Scientist: The antibody covers a largely helical patch, with neighbouring loop and strand, on a VRR-NUC domain-containing protein from Actinomycetes.

The target is: MTEEQFRRHVRKIAALRGWTLAYHTHNSQRSDAGWPDEVYGHPKTRRTIFAEFKSNTGRLRPEQRDWLRHLAACGFETALWRPKDLDLIVTVLAPNGPRAQLPEHF

The starting Fv is: VH: QVQLVQSGAEVKKPGSSVKVSCKASGYTSDDLVLHWVRQAPGQGLEWIGWILLEISVSEYNEKFKGKATITADESTNTAYMELSSLRSEDTAVYYCARDEGDVAFAYWGQGTLVTVSS VL: DIQMTQSPSTLSASVGDRVTITCRSSQSLLYSNNKNFLEWYQQKPGKAPKLLIYKASNLQSGVPARFSGSGSGTEFTLTISSLQPDDFATYYCFQSLYVPFTFGQGTKVEVK

The two are predicted to dock like this:
Amino acid sequence: MTEEQFRRHVRKIAALRGWTLAYHTHNSQRSDAGWPDEVYGHPKTRRTIFAEFKSNTGRLRPEQRDWLRHLAACGFETALWRPKDLDLIVTVLAPNGPRAQLPEHF
Amino acid sequence: QVQLVQSGAEVKKPGSSVKVSCKASGYTSDDLVLHWVRQAPGQGLEWIGWILLEISVSEYNEKFKGKATITADESTNTAYMELSSLRSEDTAVYYCARDEGDVAFAYWGQGTLVTVSS
Amino acid sequence: DIQMTQSPSTLSASVGDRVTITCRSSQSLLYSNNKNFLEWYQQKPGKAPKLLIYKASNLQSGVPARFSGSGSGTEFTLTISSLQPDDFATYYCFQSLYVPFTFGQGTKVEVK
Repeated sequence: MTEEQFRRHVRKIAALRGWTLAYHTHNSQRSDAGWPDEVYGHPKTRRTIFAEFKSNTGRLRPEQRDWLRHLAACGFETALWRPKDLDLIVTVLAPNGPRAQLPEHF
Repeated sequence: QVQLVQSGAEVKKPGSSVKVSCKASGYTSDDLVLHWVRQAPGQGLEWIGWILLEISVSEYNEKFKGKATITADESTNTAYMELSSLRSEDTAVYYCARDEGDVAFAYWGQGTLVTVSS
Repeated sequence: DIQMTQSPSTLSASVGDRVTITCRSSQSLLYSNNKNFLEWYQQKPGKAPKLLIYKASNLQSGVPARFSGSGSGTEFTLTISSLQPDDFATYYCFQSLYVPFTFGQGTKVEVK
């Protein structure tokens, strides 16, 4: 599964579960380096998730890691999502799902 | 053209199960989502659940958890819905419908009548 | 769960009449991109529902221009400007924002 195909599936699941405002940065020159790929908002539950998408083998750049750490430190739900995480992602996006979290020792 | 073709009508005894199929044909994307909707005789429409076929991710109306099981065979673009422990109140027409994005259903199957009688 | 209530439940009308059907949701269907997550479907006996209007006011391809949708938030209206013989049917509103997605109870438009 390509990173783009994976992102499309997750966005579709998110939309079907009431997560809206999926934003994808397509021009990095107009955004700070490393800004997360997608932002999901759920107004009813008042949750916002900042998500970086990678293939199972894709490398996380230092600036992407810095942005994810910073957003997590500000109290936002943040995630690094890979196709192998799909079951967890489906659980997080459920209406009463747990908070999205970065991997331990991130 | 996109078409949704469902399996034929079923007559079942109480306590048995039934599996209804819905095959999508024509152009379909790799994010194909099918929904199941039922209509009891003389009554309104009721949403059951959806499935994203390629990855077999589904979600149910809580009312139908334990009653309905939605599955897919991505290789044939076919969704299935199995109803267990059938009762007379499960008698209905069951429709599948294609999600066009934002949960609008422009394409519907022809419906499958499931009759549960002793 | 979002309850959808249609009014009236049954409507008697003649060809040429202007018909209005209202739908009220128990929660706002207006979302952050100024979209209202509400659809209107037409259903005739023995047939699958047919999509008429999506996102409150957008006419589906192939649907006659005499159909229109309006409203926002919790109150929505389907209007048939001049009723035709083909329009005698049952009409359902549908909220498409939050699971479980829910239909109104239906409005039967029948000949007077």

Colleague: Structures and outcomes here are computed, not measured. Numbering runs sequentially along the target, heavy chain (HC) and light chain (LC).

Scientist: How does LC Y31F bind compared with the parent sequence?

Colleague: More weakly, by prediction. This CDR-L1 replacement trades a hydrogen bond to target Thr20 and contact with Pro43 for contact with Leu21. The hydroxyl probably helps in this setting.

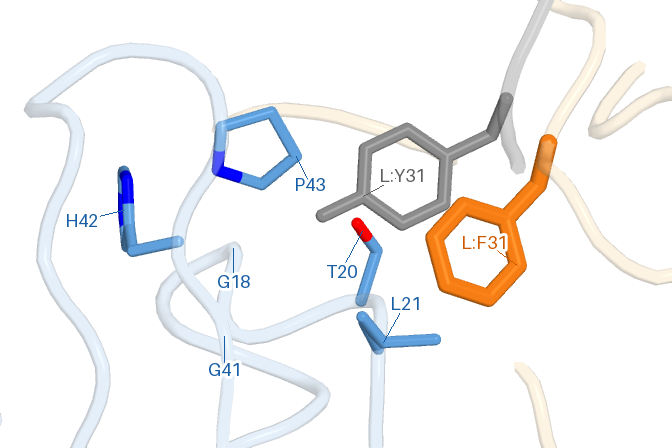
LC Y31F near target Thr20, Leu21 and Pro43, with old side chain gray, new orange and target blue. Only one of the repeated predictions is pictured each time, with dashes for its possible hydrogen bonds; the text counts only contacts that most of the models share.

Scientist: Which way does affinity move with HC I55W/LC Y31F?

Colleague: Sharply downward, in the prediction, with no reliable pose. HC Ile55 in CDR-H2 lay against target His9 and Leu86. Tryptophan may be too bulky there, though the LC replacement is already unfavorable.

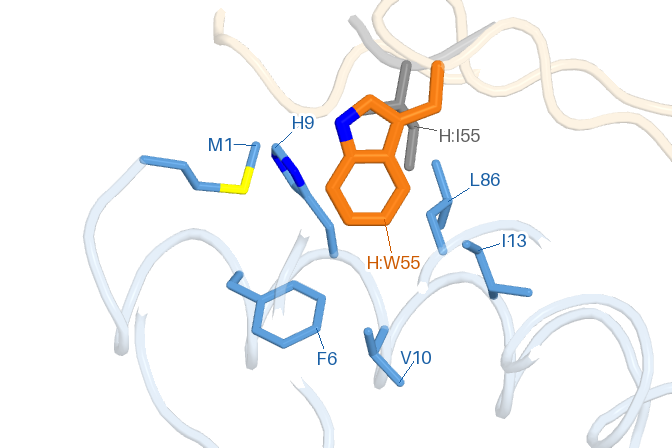
HC I55W near target His9 and Leu86.

Scientist: Does LC F37R/L97I compromise recognition?

Colleague: No, predicted recognition improves, making this the parent sequence. LC Phe37 in CDR-L1 had no lasting contact; arginine reaches the target's Ala15 backbone with a hydrogen bond. LC Ile97 only grazes target Gly18 and Thr20. The new bond plausibly helps, but neither replacement appears alone.

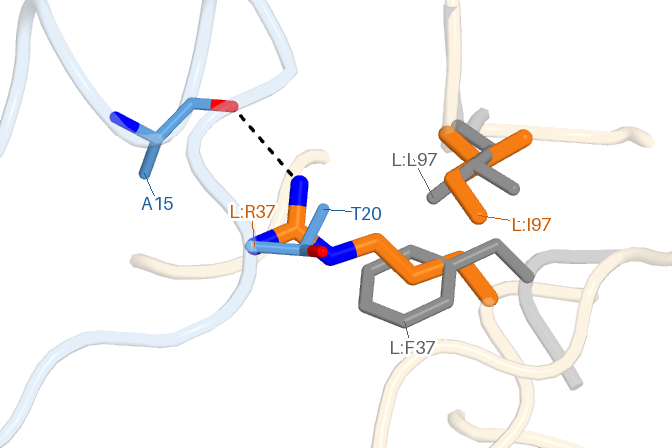
LC F37R/L97I near target Ala15 and Thr20.

Scientist: How does HC D31T/V103I compare?

Colleague: It is predicted to bind more tightly and is carried forward. Both old residues merely brushed the target. HC Thr31 in CDR-H1 now hydrogen-bonds to target His9 and rests against His9 and Lys12, while HC Ile103 in CDR-H3 meets target Leu16. Either could improve the fit.

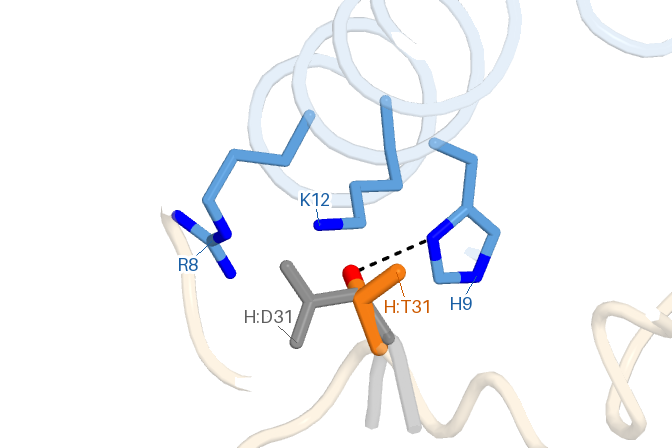
HC D31T near target Arg8, His9 and Lys12.

Scientist: Where does affinity go with HC L52M/LC Y31R?

Colleague: Predicted affinity stays about level, so the parent sequence stands. HC Met52 in CDR-H2 adds target Lys12 to leucine's His9 and Ile13, and LC Arg31 still touches target Thr20. Losses elsewhere may offset the gains.

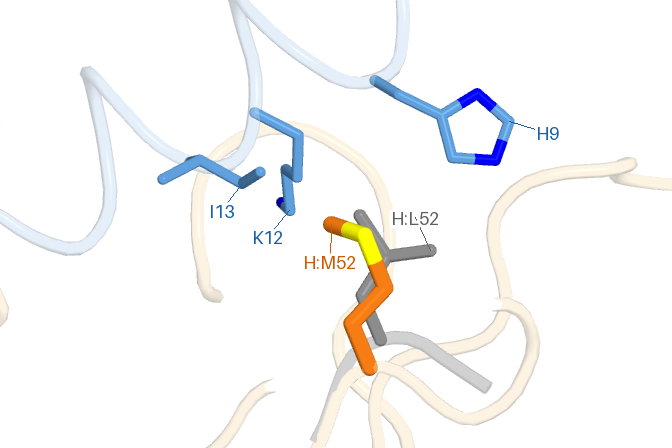
HC L52M near target His9, Lys12 and Ile13.

Scientist: Does HC I55V/V57I hurt recognition?

Colleague: No, modelled recognition is essentially unaffected. These CDR-H2 residues keep their target partners, His9 and Leu86 for position 55, Ile13 and Val90 for 57, which also gains Leu86. This greasy patch seems to tolerate shifting a methyl group.

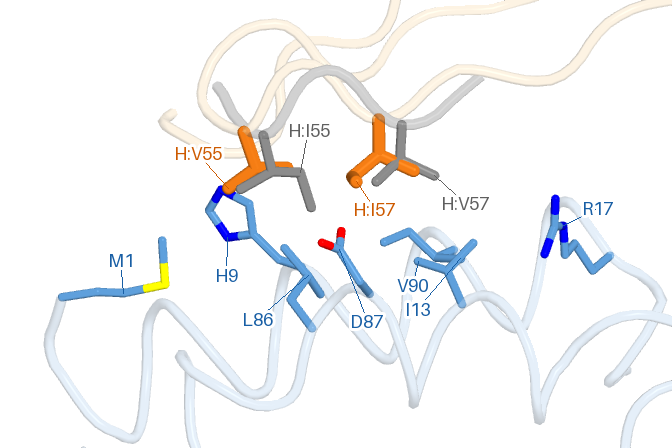
HC I55V/V57I near target His9, Ile13, Leu86 and Val90.

Scientist: How does HC V33N/I55H bind?

Colleague: Far more weakly, by prediction, and without a dependable pose. HC Val33 in CDR-H1 covered target Lys12 and Leu16. Both replacements put polar groups where hydrocarbon sat, and burying either may be costly.

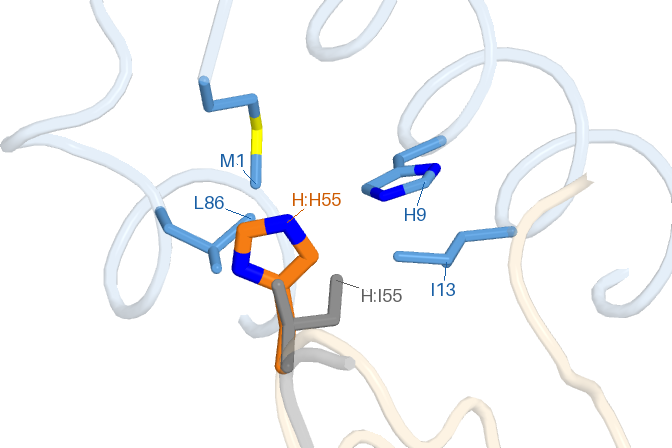
HC I55H, overlaid on the parent sequence's pose, near target His9 and Leu86.

Scientist: Which direction does HC E54D take affinity?

Colleague: Computed affinity hardly moves. The shorter CDR-H2 acid still touches and hydrogen-bonds to target His9, so either length apparently serves.

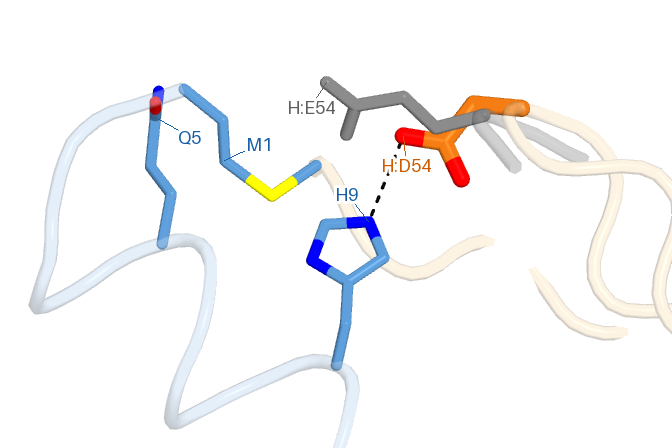
HC E54D near target Gln5 and His9.

Scientist: Is recognition compromised by HC W50M/E54N?

Colleague: Yes, in the prediction. In CDR-H2, HC Met50 keeps target Leu16 but loses tryptophan's contact with Ile13, and HC Asn54 loses the hydrogen bond to target His9, scarcely reaching it. Their effects cannot be separated.

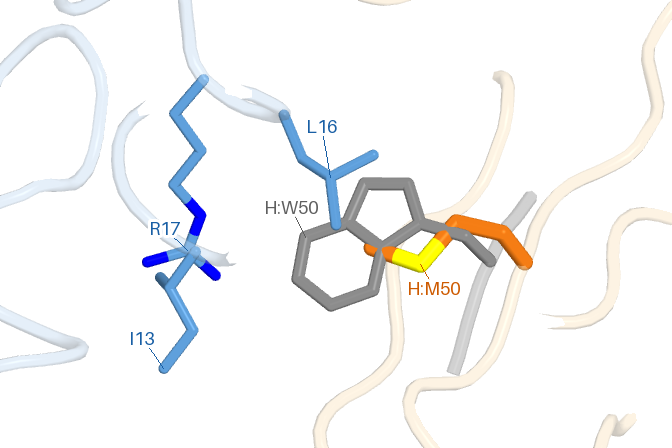
HC W50M near target Ile13, Leu16 and Arg17.

Scientist: How does HC G101I/LC Y31S compare?

Colleague: Predicted binding is much the same. HC Ile101 in CDR-H3 gives up glycine's faint contact with target Lys12. LC Ser31 retains target Thr20, whose backbone now hydrogen-bonds with LC Ser32, perhaps compensating for the missing ring.

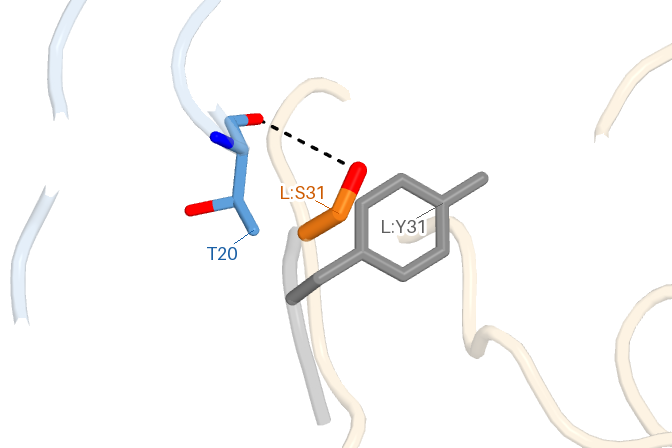
LC Y31S beside target Thr20.

Scientist: What happens to affinity with HC T28I/LC N34G?

Colleague: It is expected to stay put. Neither position, in CDR-H1 and CDR-L1 respectively, engages the target before or after.

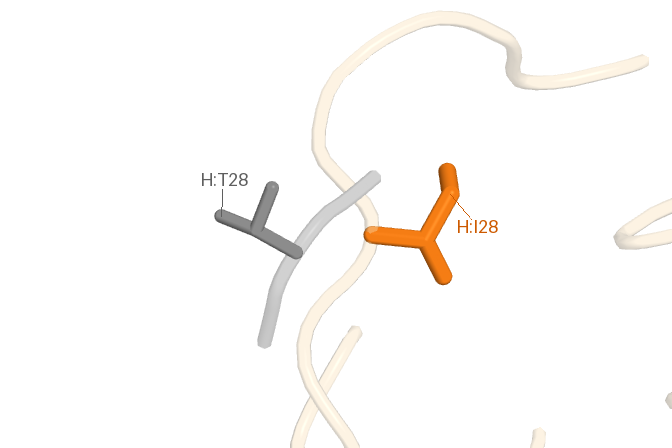
HC T28I, with no target residue close enough to draw.

Scientist: Does HC D30H/W50V impair recognition?

Colleague: No, predicted recognition is about unchanged. Yet HC His30 in CDR-H1 drops the salt bridge to target Arg8, and HC Val50 keeps target Leu16 while losing Ile13. The contacts don't readily explain this tolerance.

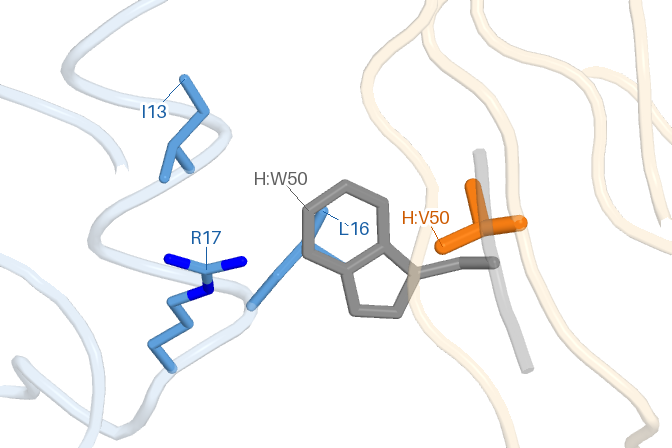
HC W50V near target Ile13, Leu16 and Arg17.

Scientist: How does HC H35Y/E59L bind?

Colleague: Much more weakly, by prediction. HC Leu59 in CDR-H2 still touches target Arg17 but cannot form glutamate's salt bridge. HC Tyr35, like histidine, only skims target Leu16, while HC Ile103 loses that contact. Lost charge pairing or crowding could be responsible.

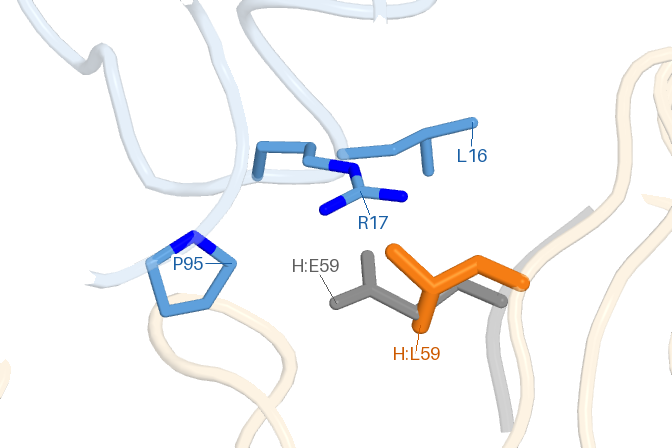
HC E59L near target Leu16 and Arg17.

Scientist: Which way does LC V99E move affinity?

Colleague: Upward, in the prediction, and it becomes the parent sequence. The CDR-L3 valine hardly reached target Leu16; glutamate lies against target Arg17 and forms a salt bridge. HC Trp50 also gains contact with Arg17. That arginine apparently welcomes another acid alongside HC Glu59.

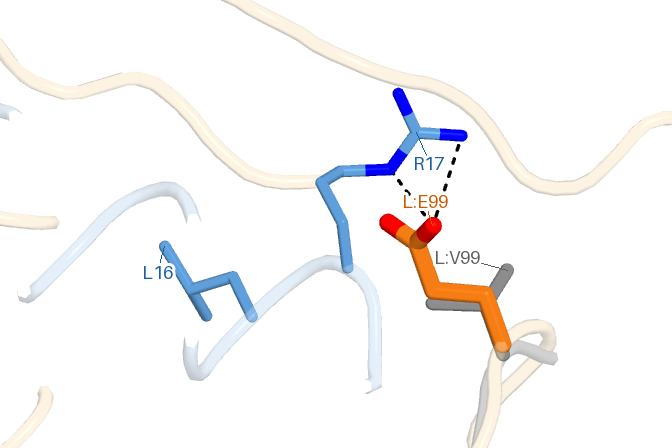
LC V99E near target Leu16 and Arg17.

Scientist: Does HC E54Y/LC Y31R compromise recognition?

Colleague: Yes, modelled recognition suffers. HC Tyr54 abandons target His9, although LC Arg31 adds a hydrogen bond to the target's Thr20 backbone. That arginine was tolerated in an earlier pairing, so suspicion falls on losing the acid.

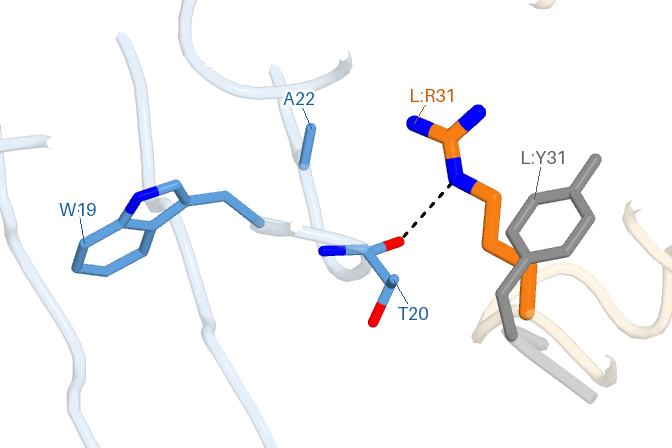
LC Y31R near target Trp19, Thr20 and Ala22.

Scientist: How does HC I55M/E59D compare?

Colleague: It is predicted to bind about equally. HC Met55 adds target Met1 and Phe6 to His9 and Leu86, and HC Asp59 preserves the salt bridge to target Arg17. Both keep their chemical character, which may be enough.

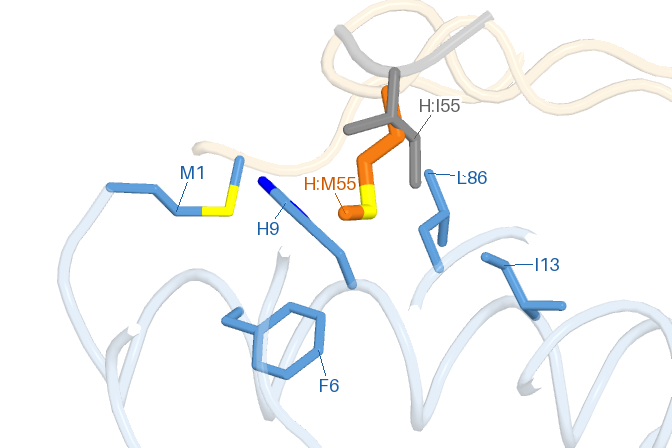
HC I55M near target Met1, Phe6, His9 and Leu86.

Scientist: Where does affinity go with HC V57L/LC F101W?

Colleague: Steeply downward, by prediction. HC Leu57 keeps target Ile13 and Val90 but loses Leu86. LC Trp101 in CDR-L3 meets target Leu16, as phenylalanine did, while HC Trp50 loses target Ile13 and Arg17. Either larger side chain might disturb the fit.

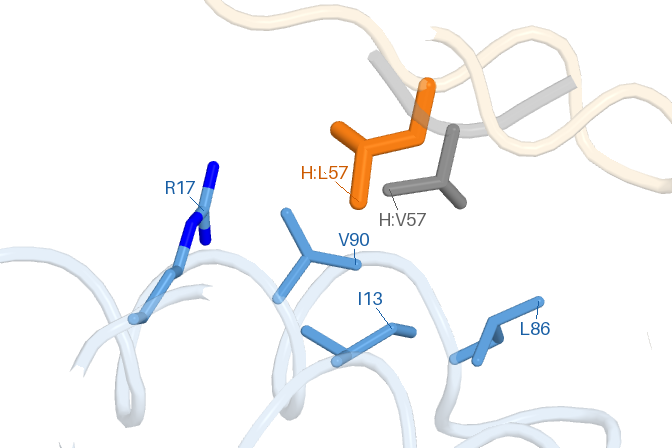
HC V57L near target Ile13, Leu86 and Val90.

Scientist: Which design is best overall?

Colleague: The one combining HC D31T/V103I with LC F37R/L97I/V99E, predicted to bind far better than the start.

Its sequence is: VH: QVQLVQSGAEVKKPGSSVKVSCKASGYTSDTLVLHWVRQAPGQGLEWIGWILLEISVSEYNEKFKGKATITADESTNTAYMELSSLRSEDTAVYYCARDEGDIAFAYWGQGTLVTVSS VL: DIQMTQSPSTLSASVGDRVTITCRSSQSLLYSNNKNRLEWYQQKPGKAPKLLIYKASNLQSGVPARFSGSGSGTEFTLTISSLQPDDFATYYCFQSIYEPFTFGQGTKVEVK

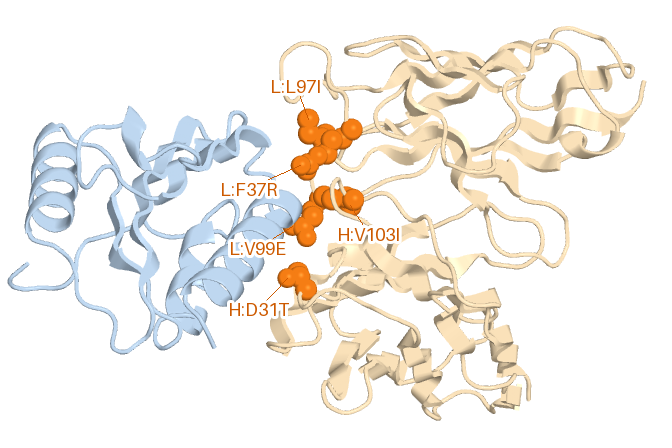
The final complex, with target pale blue, binder pale orange and changed side chains as orange spheres.

Scientist: What does this target want from a binder?

Colleague: The predictions favor a hydrophobic center with polar partners around it. HC Val33, Trp50, Leu52 and Ile103, with LC Phe101, cover target Ile13 and Leu16, while aliphatic residues at HC 55 and 57 reach target Leu86 and Val90. Acids at HC 59 and LC 99 pair with target Arg17, and HC Asp99 with target Lys12. Target His9 suits HC Thr31 and an acid at HC 54. LC Arg37 bonds to the target's Ala15 backbone, and LC Tyr98 covers target Gly18, His42 and Lys44.

The predictions discourage LC Y31F, removing the acids at HC 54 or 59, polar or aromatic replacements at HC 55, and the pairings HC V33N/I55H and HC V57L/LC F101W. Most of these warnings come from paired replacements, so individual blame remains uncertain.